The starting design was an antibody Fv modelled against a DUF2187 domain-containing protein from Exiguobacterium, with its heavy chain (HC) doing most of the binding and its light chain (LC) at the edge of the site.

Target sequence: MGVSEEFLVGDIVKSTREGWVAEVTAVLTNTVIGDVSIMEEFQQLGLEFEKQVLLKSELELIERAS

Starting design: VH: QVQLQESGPGLVKPSETLSLTCTVSGGPIRSGKYDWGWIRQPPGKGLEWIGSIRHSGSTNYNPSLKSRVTISVDTSKNQFSLKMNSMTAADTAVYYCARLVRLFSYYSTSSPHVRVDYWGQGTLVTVSS VL: QSALTQPPSVSGAPGQRVAISCTGSSANIGAGSPVHWYQQLPRTAPKLLIYGNDKRPSGVPDRFSGSQSGTSASLVITGLQPEDEADYFCQSTDSSTGAVVFGTGTKVTVL

Predicted structure:
Amino acid sequence: MGVSEEFLVGDIVKSTREGWVAEVTAVLTNTVIGDVSIMEEFQQLGLEFEKQVLLKSELELIERAS
Amino acid sequence: QVQLQESGPGLVKPSETLSLTCTVSGGPIRSGKYDWGWIRQPPGKGLEWIGSIRHSGSTNYNPSLKSRVTISVDTSKNQFSLKMNSMTAADTAVYYCARLVRLFSYYSTSSPHVRVDYWGQGTLVTVSS
Amino acid sequence: QSALTQPPSVSGAPGQRVAISCTGSSANIGAGSPVHWYQQLPRTAPKLLIYGNDKRPSGVPDRFSGSQSGTSASLVITGLQPEDEADYFCQSTDSSTGAVVFGTGTKVTVL
């Protein structure tokens, strides 16, 4: 659970607990707000946006915002 | 409904540069869900991906065309553009702009897979003296 | 990256079943990259027909179905209709570079 770097809005992250992949839309003290509708599994359900509250301690950085 | 519309000249002289712009309406270009792409189709032939751009400016190009292609984005105008240098008769084709959906899954986070969910109408570009 | 290989043409009578193969490699379909299918009616832009190997967008009849196995994929049209006469393209992604790879295209003829 190595959260050694600061998360930024626009980052692509993976939740180690849920297995979700999300785009960070807001950064809070211990959590981020992530849009999980980026995931194929959720897009197949027709979701345009699916906001989830994610603990920073459970996130892995997949792709840094620009 | 999202719509994409190509604009630019339909005739280009050999050795000159093609310049096309795609205007996106019905939704913002600034989104991490999508890549914005150019695809071409020579008359009577198949589809060839030219390249794509993210709203951040990050690009990915077809290796066979990379040396002469530049794709750019202007999020304030909700537009993205294609420049292709050194045009020849072999570059005559219908050029499409496209919205590509980036696909992430529980099982694949290391490589972005994409599909095209919206195509522009297409614009014929003829390369002729 | 090499194009995905499709037969140049297939044909069938109205009401019949046709199948279109799409053969890739270990770098795309064989690496688990999903396969999408596009229908291109004469003188029009392509439109999405099947996505994620086997899913139909809203408005696509259930006589269109897709599947994937190994390094290949297949589109099946049952109950063939005259309006299904079109070009069909498969598409996948190179798993390492993200390059978009289209199939060579198949013309479906309704006899």
């Amino acid at each position: 659970m190595g959260v050694s770097e600061e998360f930024l809005v626009g980052d692509i992250v993976k939740s180690t607990r849920e297995g979700w992949v999300a785009e960070v839309t807001a950064v809070l003290t211990n959590t981020v707000i992530g849009d999980v509708s980026i995931m194929e599994e959720f897009q197949q359900l027709g979701l345009e946006f699916e906001k989830q509250v994610l603990l920073k301690s459970e996130l892995e950085l997949i792709e840094r915002a620009s | 409904q999202v719509q994409l519309q190509e604009s630019g000249p339909g005739l280009v002289k050999p050795s000159e540069t093609l310049s096309l712009t795609c205007t996106v309406s019905g939704g913002p270009i600034r989104s991490g869900k999508y890549d914005w792409g150019w695809i071409r189709q020579p008359p009577g032939k198949g589809l060839e991906w030219i390249g794509s751009i993210r709203h951040s400016g990050s690009t990915n190009y077809n290796p066979s065309l990379k040396s002469r292609v530049t794709i750019s984005v202007d999020t304030s105008k909700n537009q993205f553009s294609l420049k292709m240098n050194s045009m020849t008769a072999a570059d005559t084709a219908v050029y499409y702009c496209a919205r590509l959906v980036r696909l992430f899954s529980y099982y694949s986070t290391s490589s972005p897979h994409v599909r095209v969910d919206y195509w522009g109408q297409g614009t014929l570009v003829t390369v002729s003296s | 990256q090499s194009a995905l290989t499709q037969p140049p043409s297939v044909s069938g009578a109205p009401g019949q079943r046709v199948a279109i193969s799409c053969t890739g490699s270990s770098a795309n379909i064989g690496a688990g990259s999903p396969v999408h299918w596009y229908q291109q009616l004469p003188r029009t832009a392509p439109k999405l027909l099947i996505y994620g190997n086997d899913k139909r967008p809203s408005g696509v009849p259930d006589r269109f179905s897709g599947s994937q196995s190994g390094t290949s994929a297949s589109l099946v049209i049952t109950g063939l209709q005259p309006e299904d006469e079109a070009d069909y393209f498969c598409q996948s992604t190179d798993s390492s570079t993200g390059a978009v790879v289209f199939g060579t295209g198949t013309k479906v003829t309704v006899l």

Numbering is sequential along each chain, and residues without an HC or LC prefix belong to the target. In CDR-H3, HC F104 lay against I12, V21 and I38, while HC Y106 covered G19, W20, M39 and E41. Salt bridges joined HC K33 to D35, and HC R54 and HC R102 to E63. All structures, and the effect of every replacement, were computed rather than measured. Each mutant was built on and compared with the best design so far, called the template.

The first mutant was HC F104W + HC T109S, in which both original residues touched V21. The predicted outcome was a gain, and it became the template. The tryptophan kept the phenylalanine's contacts, reached I62 and added a backbone hydrogen bond to I38. The serine hydrogen-bonded to K14, and HC L103 settled against I38, E40 and Q43. The larger ring may have covered the hydrophobic patch better, although the serine could share the credit.

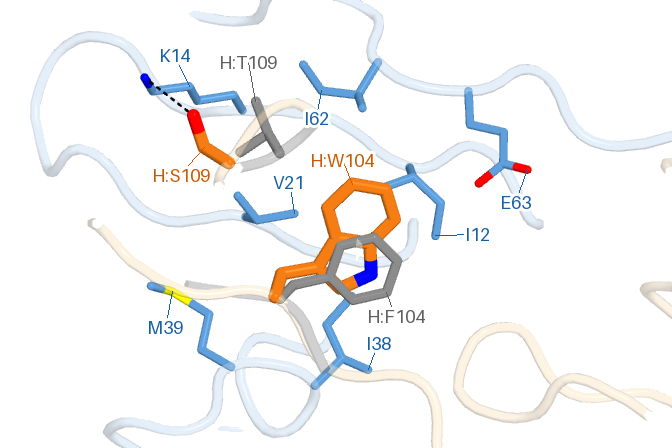
HC F104W + HC T109S near I12, K14, V21, I38 and I62, with old side chains gray, new ones orange and target residues blue. These views use one predicted model apiece and draw its polar contacts as dashes; the text goes by what most predictions agree on, which may be fewer bonds.

HC W104L + HC S110M exchanged that tryptophan and a serine that grazed I62. The pair was predicted to disfavor binding strongly. No reliable pose emerged, possibly because leucine lacked the broad, flat surface of an aromatic ring.

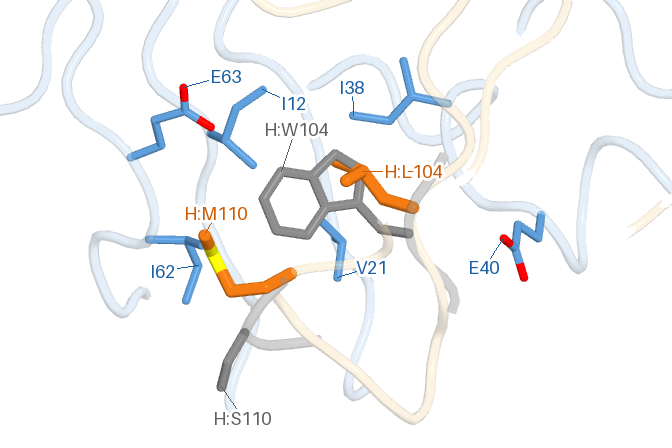
HC W104L + HC S110M beside I12, V21, I38 and I62.

HC K33Q + HC L103N altered a CDR-H1 lysine, by then only brushing I38, and the leucine lying on I38, E40 and Q43. Of the two designs, the template was by far the better predicted binder. The mutant could not be placed with confidence. Asparagine may have been too polar to sit against I38, though the lysine's charge was also gone.

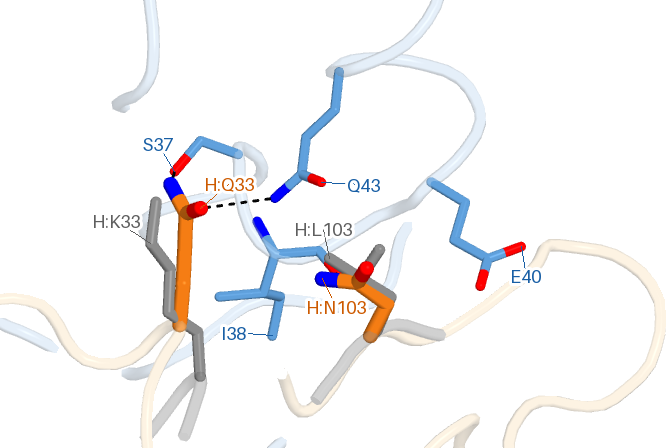
HC K33Q + HC L103N with S37, I38, E40 and Q43.

HC S56D + HC W104R replaced a CDR-H2 serine touching S66 and the tryptophan on the hydrophobic patch. According to the model, this probably impaired recognition severely. The pose was uncertain, and burying arginine among aliphatic side chains would plausibly be costly.

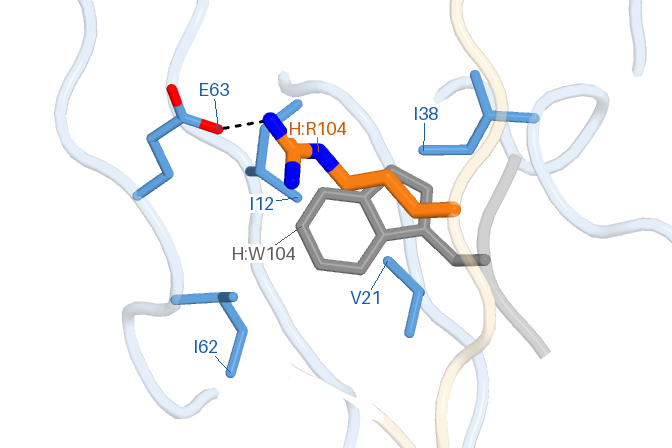
HC W104R facing I12, V21, I38 and I62.

HC Y107H changed a CDR-H3 tyrosine that scarcely met E41. Predicted binding moved upward, and the histidine was carried into the template. It made no steady contact itself, but HC R115 gained a salt bridge to E40 and a hydrogen bond to Q43, while HC L103 left E40. The benefit was therefore probably indirect, through the way the loop sat.

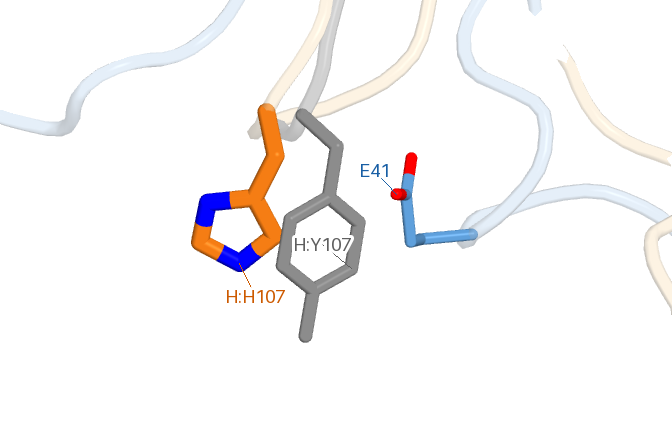
HC Y107H near E41.

HC Y106H + LC G52S replaced the tyrosine that spanned G19, W20, M39 and E41 and hydrogen-bonded to W20, along with a CDR-L2 glycine at the margin of E40. Against the template, the computed result was a loss. Histidine retained M39 and E41 but gave up G19 and W20, and the serine remained marginal. The smaller, more polar ring seemed unable to span the site.

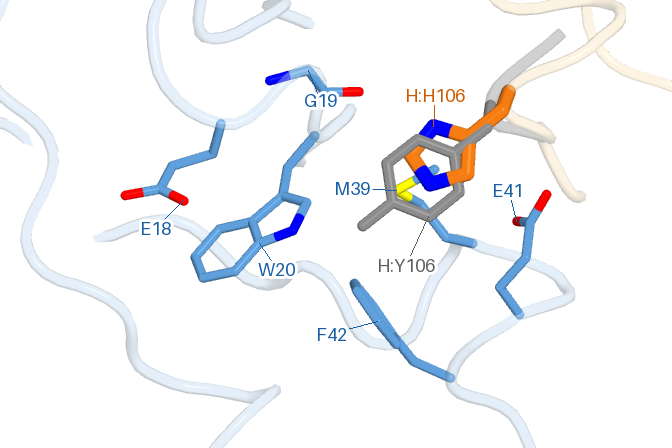
HC Y106H among G19, W20, M39 and E41.

HC S110D + HC R115Y involved the serine near I62 and the arginine bonded to E40 and Q43. Together they were expected to weigh heavily against binding. Aspartate only grazed I62, tyrosine only grazed Q43, and HC H113 lost a hydrogen bond to E40. Removing a positive charge and adding a negative one probably suited this acidic surface poorly.

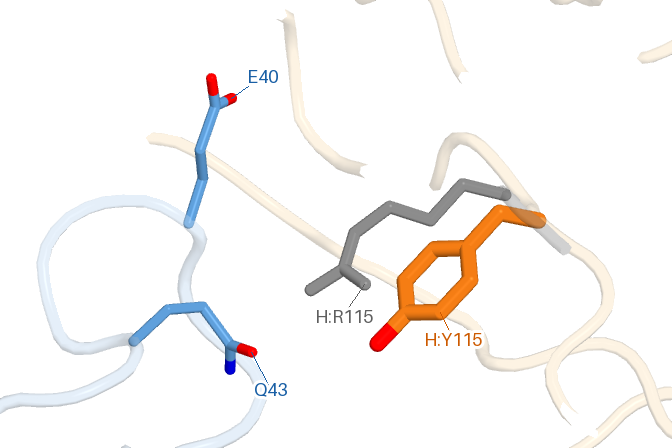
HC R115Y beside E40 and Q43.

HC L103F + LC G52R enlarged the leucine on I38 and Q43 and the glycine near E40. The template was the better binder in the prediction. The new arginine formed a salt bridge with E40, but HC R115 lost its bonds to E40 and Q43, and the phenylalanine touched E40 and Q43 without I38. The new charge pair may merely have displaced the old one.

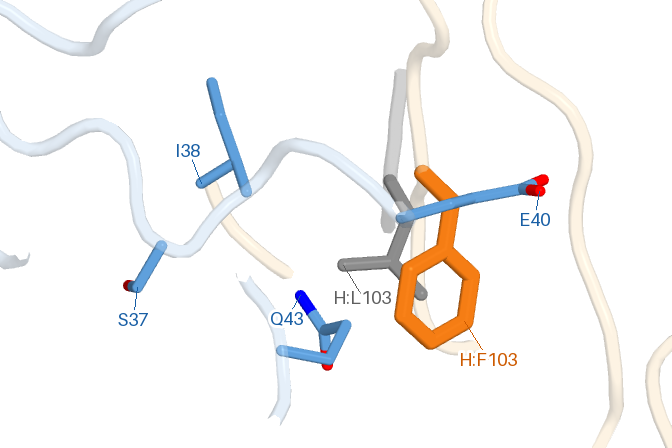
HC L103F with I38, E40 and Q43.

HC R115F changed only the arginine that held E40 and Q43. The model suggested that recognition was greatly impaired. Phenylalanine, which can neither pair with a carboxylate nor donate a side-chain hydrogen bond, found no lasting contact. With no accompanying replacement, the loss could be assigned to this position.

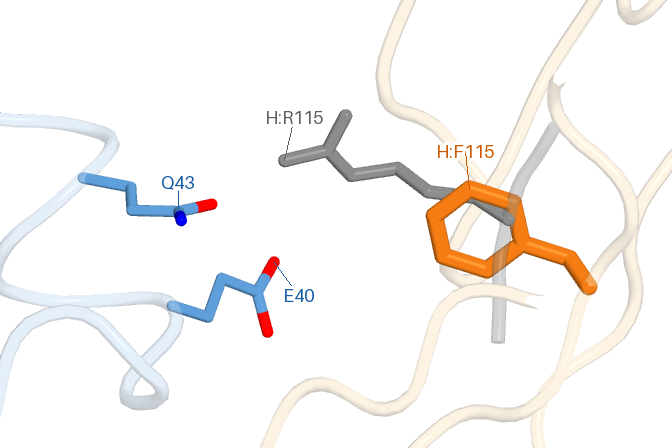
HC R115F near E40 and Q43.

HC R115L + LC Y51H replaced the same arginine and a framework tyrosine that lay on E40, Q43 and Q44 and hydrogen-bonded to Q44. The computed direction was steeply downward. Leucine made no stable contact, while histidine hydrogen-bonded to E40 and touched L45. These new interactions apparently could not make up for those given up.

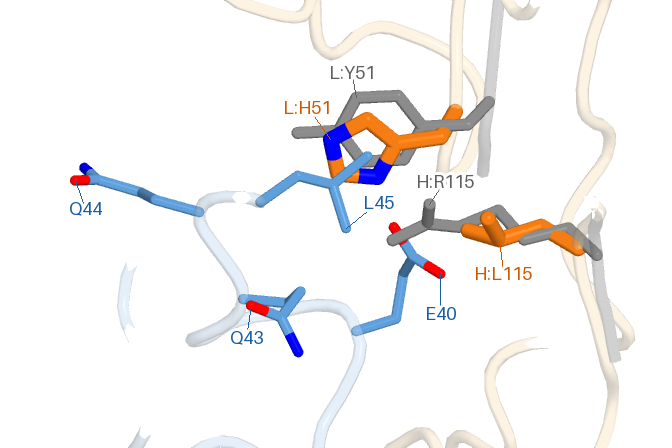
HC R115L + LC Y51H with E40, Q43, Q44 and L45.

HC W104M + LC P34R exchanged the tryptophan on I12, V21 and I38 and a CDR-L1 proline that skimmed E40. The predicted outcome was a large loss, with no dependable pose. Flexible methionine may have been a poor substitute for a rigid ring, although removing the proline could also have disturbed its loop.

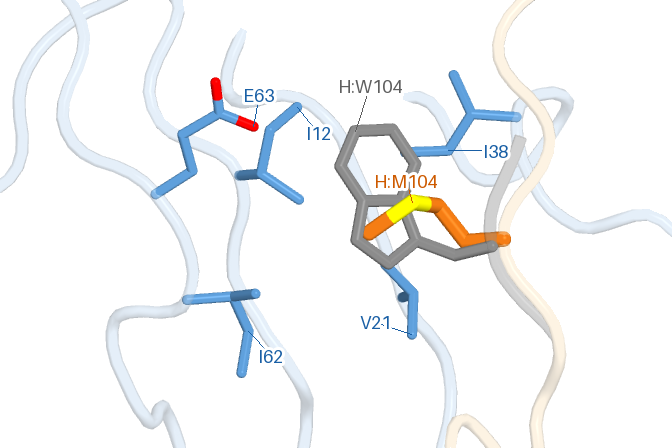
HC W104M facing I12, V21 and I38.

HC S105Y + HC R115H altered a serine loosely adjoining M39 and E41, and the arginine paired with E40. The combination disfavored binding in the model. Tyrosine packed against E40, but histidine, shorter than arginine and mostly neutral, made no steady contact. HC Y106 also lost W20, suggesting that the added bulk had unsettled the loop.

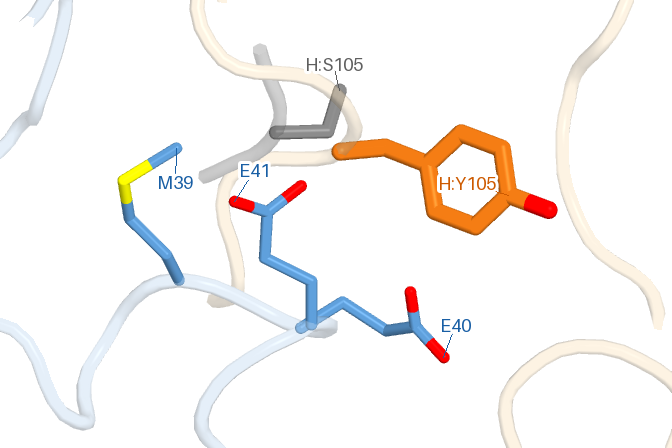
HC S105Y beside M39, E40 and E41.

HC L103R + HC Y106D put charges in place of the leucine on I38 and Q43 and the tyrosine stretching from G19 to E41. Between template and mutant, the prediction favored the template by a wide margin. No trustworthy pose was found. Both replacements removed nonpolar packing, and aspartate may also have been repelled by E41.

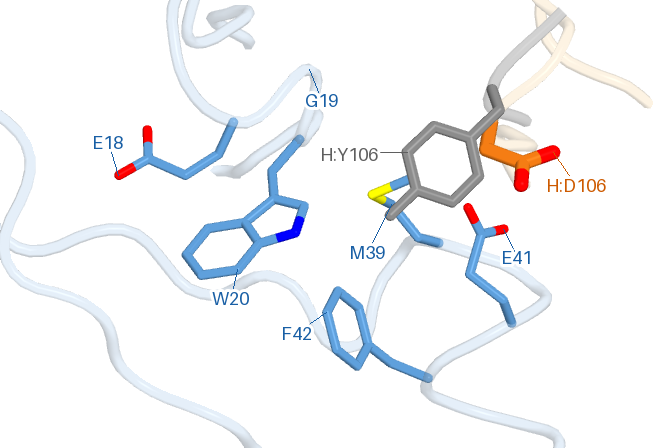
HC Y106D among G19, W20, M39 and E41.

HC Y106F + HC S110Y changed that same tyrosine and the serine that barely reached I62. According to the model, recognition was probably enhanced, and this mutant became the template. Phenylalanine lost the hydrogen bond to W20 but kept the packing and added F42, so the hydroxyl appeared dispensable. The new tyrosine lay across K14, E60 and I62 and hydrogen-bonded to E60, plausibly extending the interface along the target's strands. The two contributions were not separated.

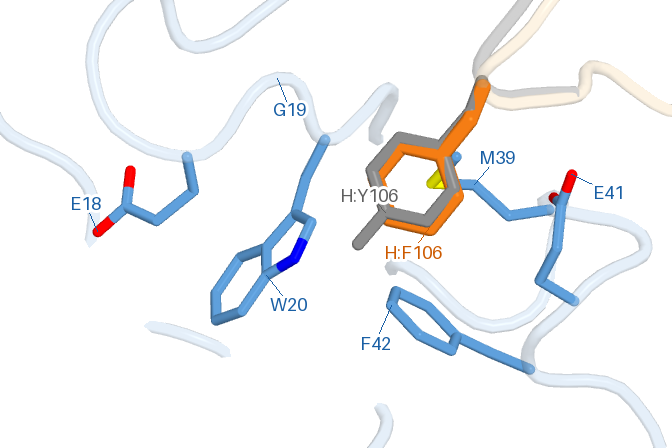
HC Y106F among G19, W20, M39, E41 and F42.

HC R115L, this time alone, removed the arginine that packed and paired with E40 and hydrogen-bonded to Q43. Predicted binding fell sharply. Leucine held no contact, HC L103 slipped off E40 and HC F106 off F42. Even the enlarged interface seemed to depend on the arginine.

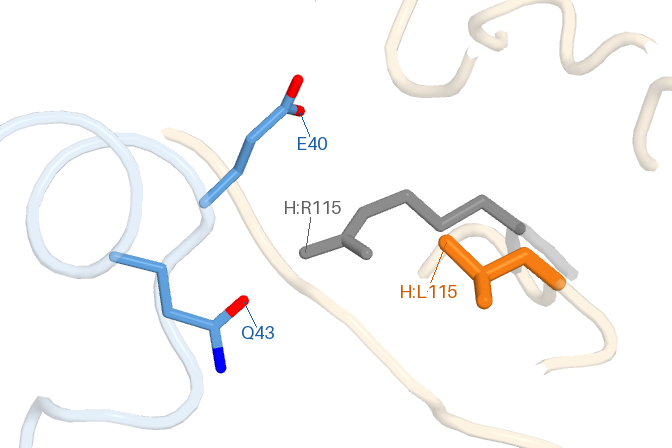
HC R115L near E40 and Q43.

HC L103G removed the side chain resting on I38, E40 and Q43. Relative to the template, the computed outcome was a heavy loss. Glycine hardly touched I38, and HC R115 lost its bonds to E40 and Q43. The leucine therefore seemed both to pack on the target and to help hold the arginine in place.

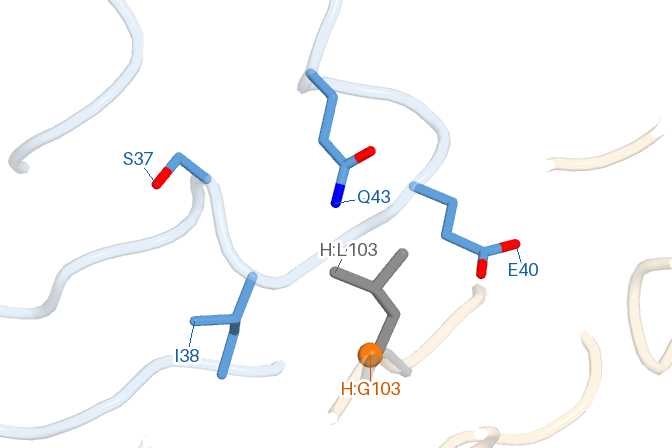
HC L103G with I38, E40 and Q43.

HC S105E + HC R115I replaced the serine bordering M39 and E41 and the arginine on E40 and Q43. The pair was predicted to be highly unfavorable for binding, and the pose could not be settled. A glutamate near E40 and E41, with the countercharge removed, probably brought repulsion.

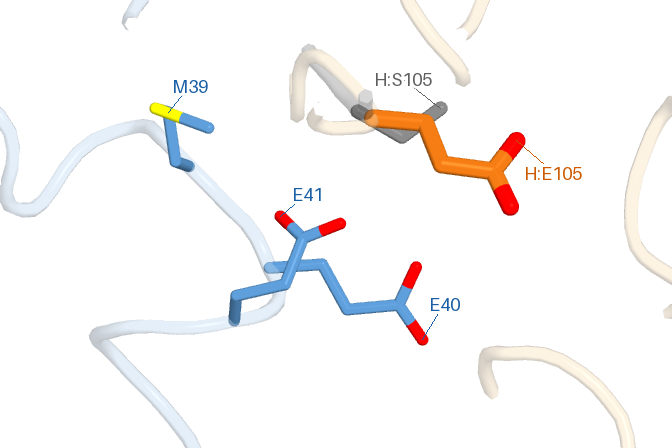
HC S105E beside M39, E40 and E41.

HC R54Y + HC Y110V exchanged a CDR-H2 arginine, by then barely meeting E63, and the tyrosine on K14, E60 and I62. Of the two designs, the template was expected to bind much better. The pose shifted, with the new tyrosine touching I12 and hydrogen-bonding to E23, while valine only brushed I62. Either the lost aromatic coverage or the displacement could have been responsible.

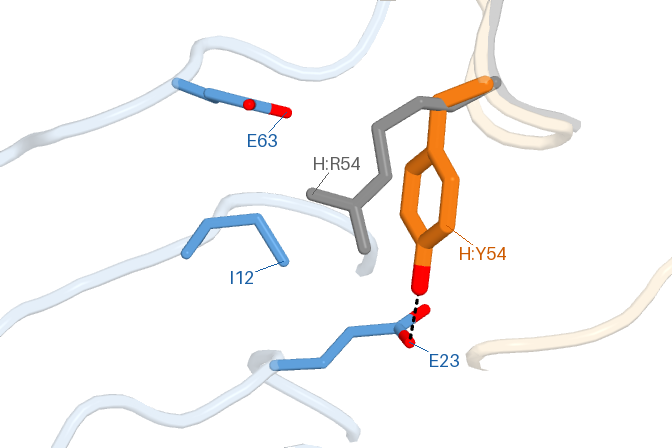
HC R54Y near I12, E23 and E63, with the old binder laid onto the new pose.

The best design overall thus carried HC F104W + HC Y106F + HC Y107H + HC T109S + HC S110Y. It was predicted to bind far better than the starting design, with a confidently modelled interface.

Final design: VH: QVQLQESGPGLVKPSETLSLTCTVSGGPIRSGKYDWGWIRQPPGKGLEWIGSIRHSGSTNYNPSLKSRVTISVDTSKNQFSLKMNSMTAADTAVYYCARLVRLWSFHSSYSPHVRVDYWGQGTLVTVSS VL: QSALTQPPSVSGAPGQRVAISCTGSSANIGAGSPVHWYQQLPRTAPKLLIYGNDKRPSGVPDRFSGSQSGTSASLVITGLQPEDEADYFCQSTDSSTGAVVFGTGTKVTVL

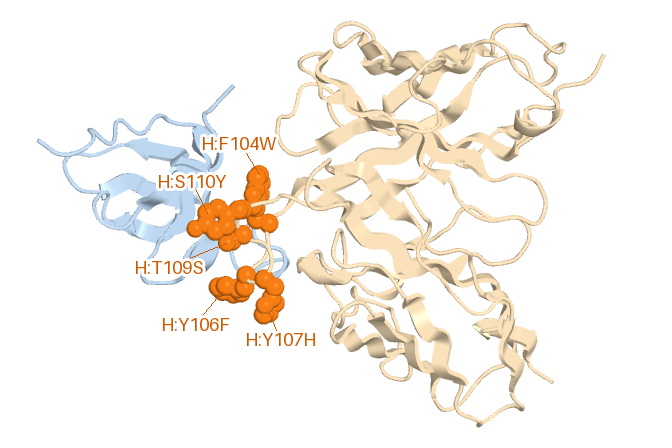
The whole final complex, with the target pale blue, the binder pale orange and side chains that differ from the start as orange spheres.

The predictions favored a CDR-H3 that combined aromatic packing with positive charges facing the target's glutamates. The preferred residues were tryptophan at HC 104 over I12, V21 and I38, phenylalanine at HC 106 between W20 and the M39 to F42 loop, and tyrosine at HC 110 across K14, E60 and I62, although each was introduced with a second replacement. Single replacements supported leucine at HC 103, arginine at HC 115 against E40 and Q43, and histidine over tyrosine at HC 107. HC R102 on E63, HC S109 on K14, HC H113 on E40 and LC Y51 on E40 and Q44 completed the interface. The predictions argued against non-aromatic residues at HC 104, small or polar ones at HC 103 and HC 106, added acids near the target's glutamates, and every tested substitute for HC R115.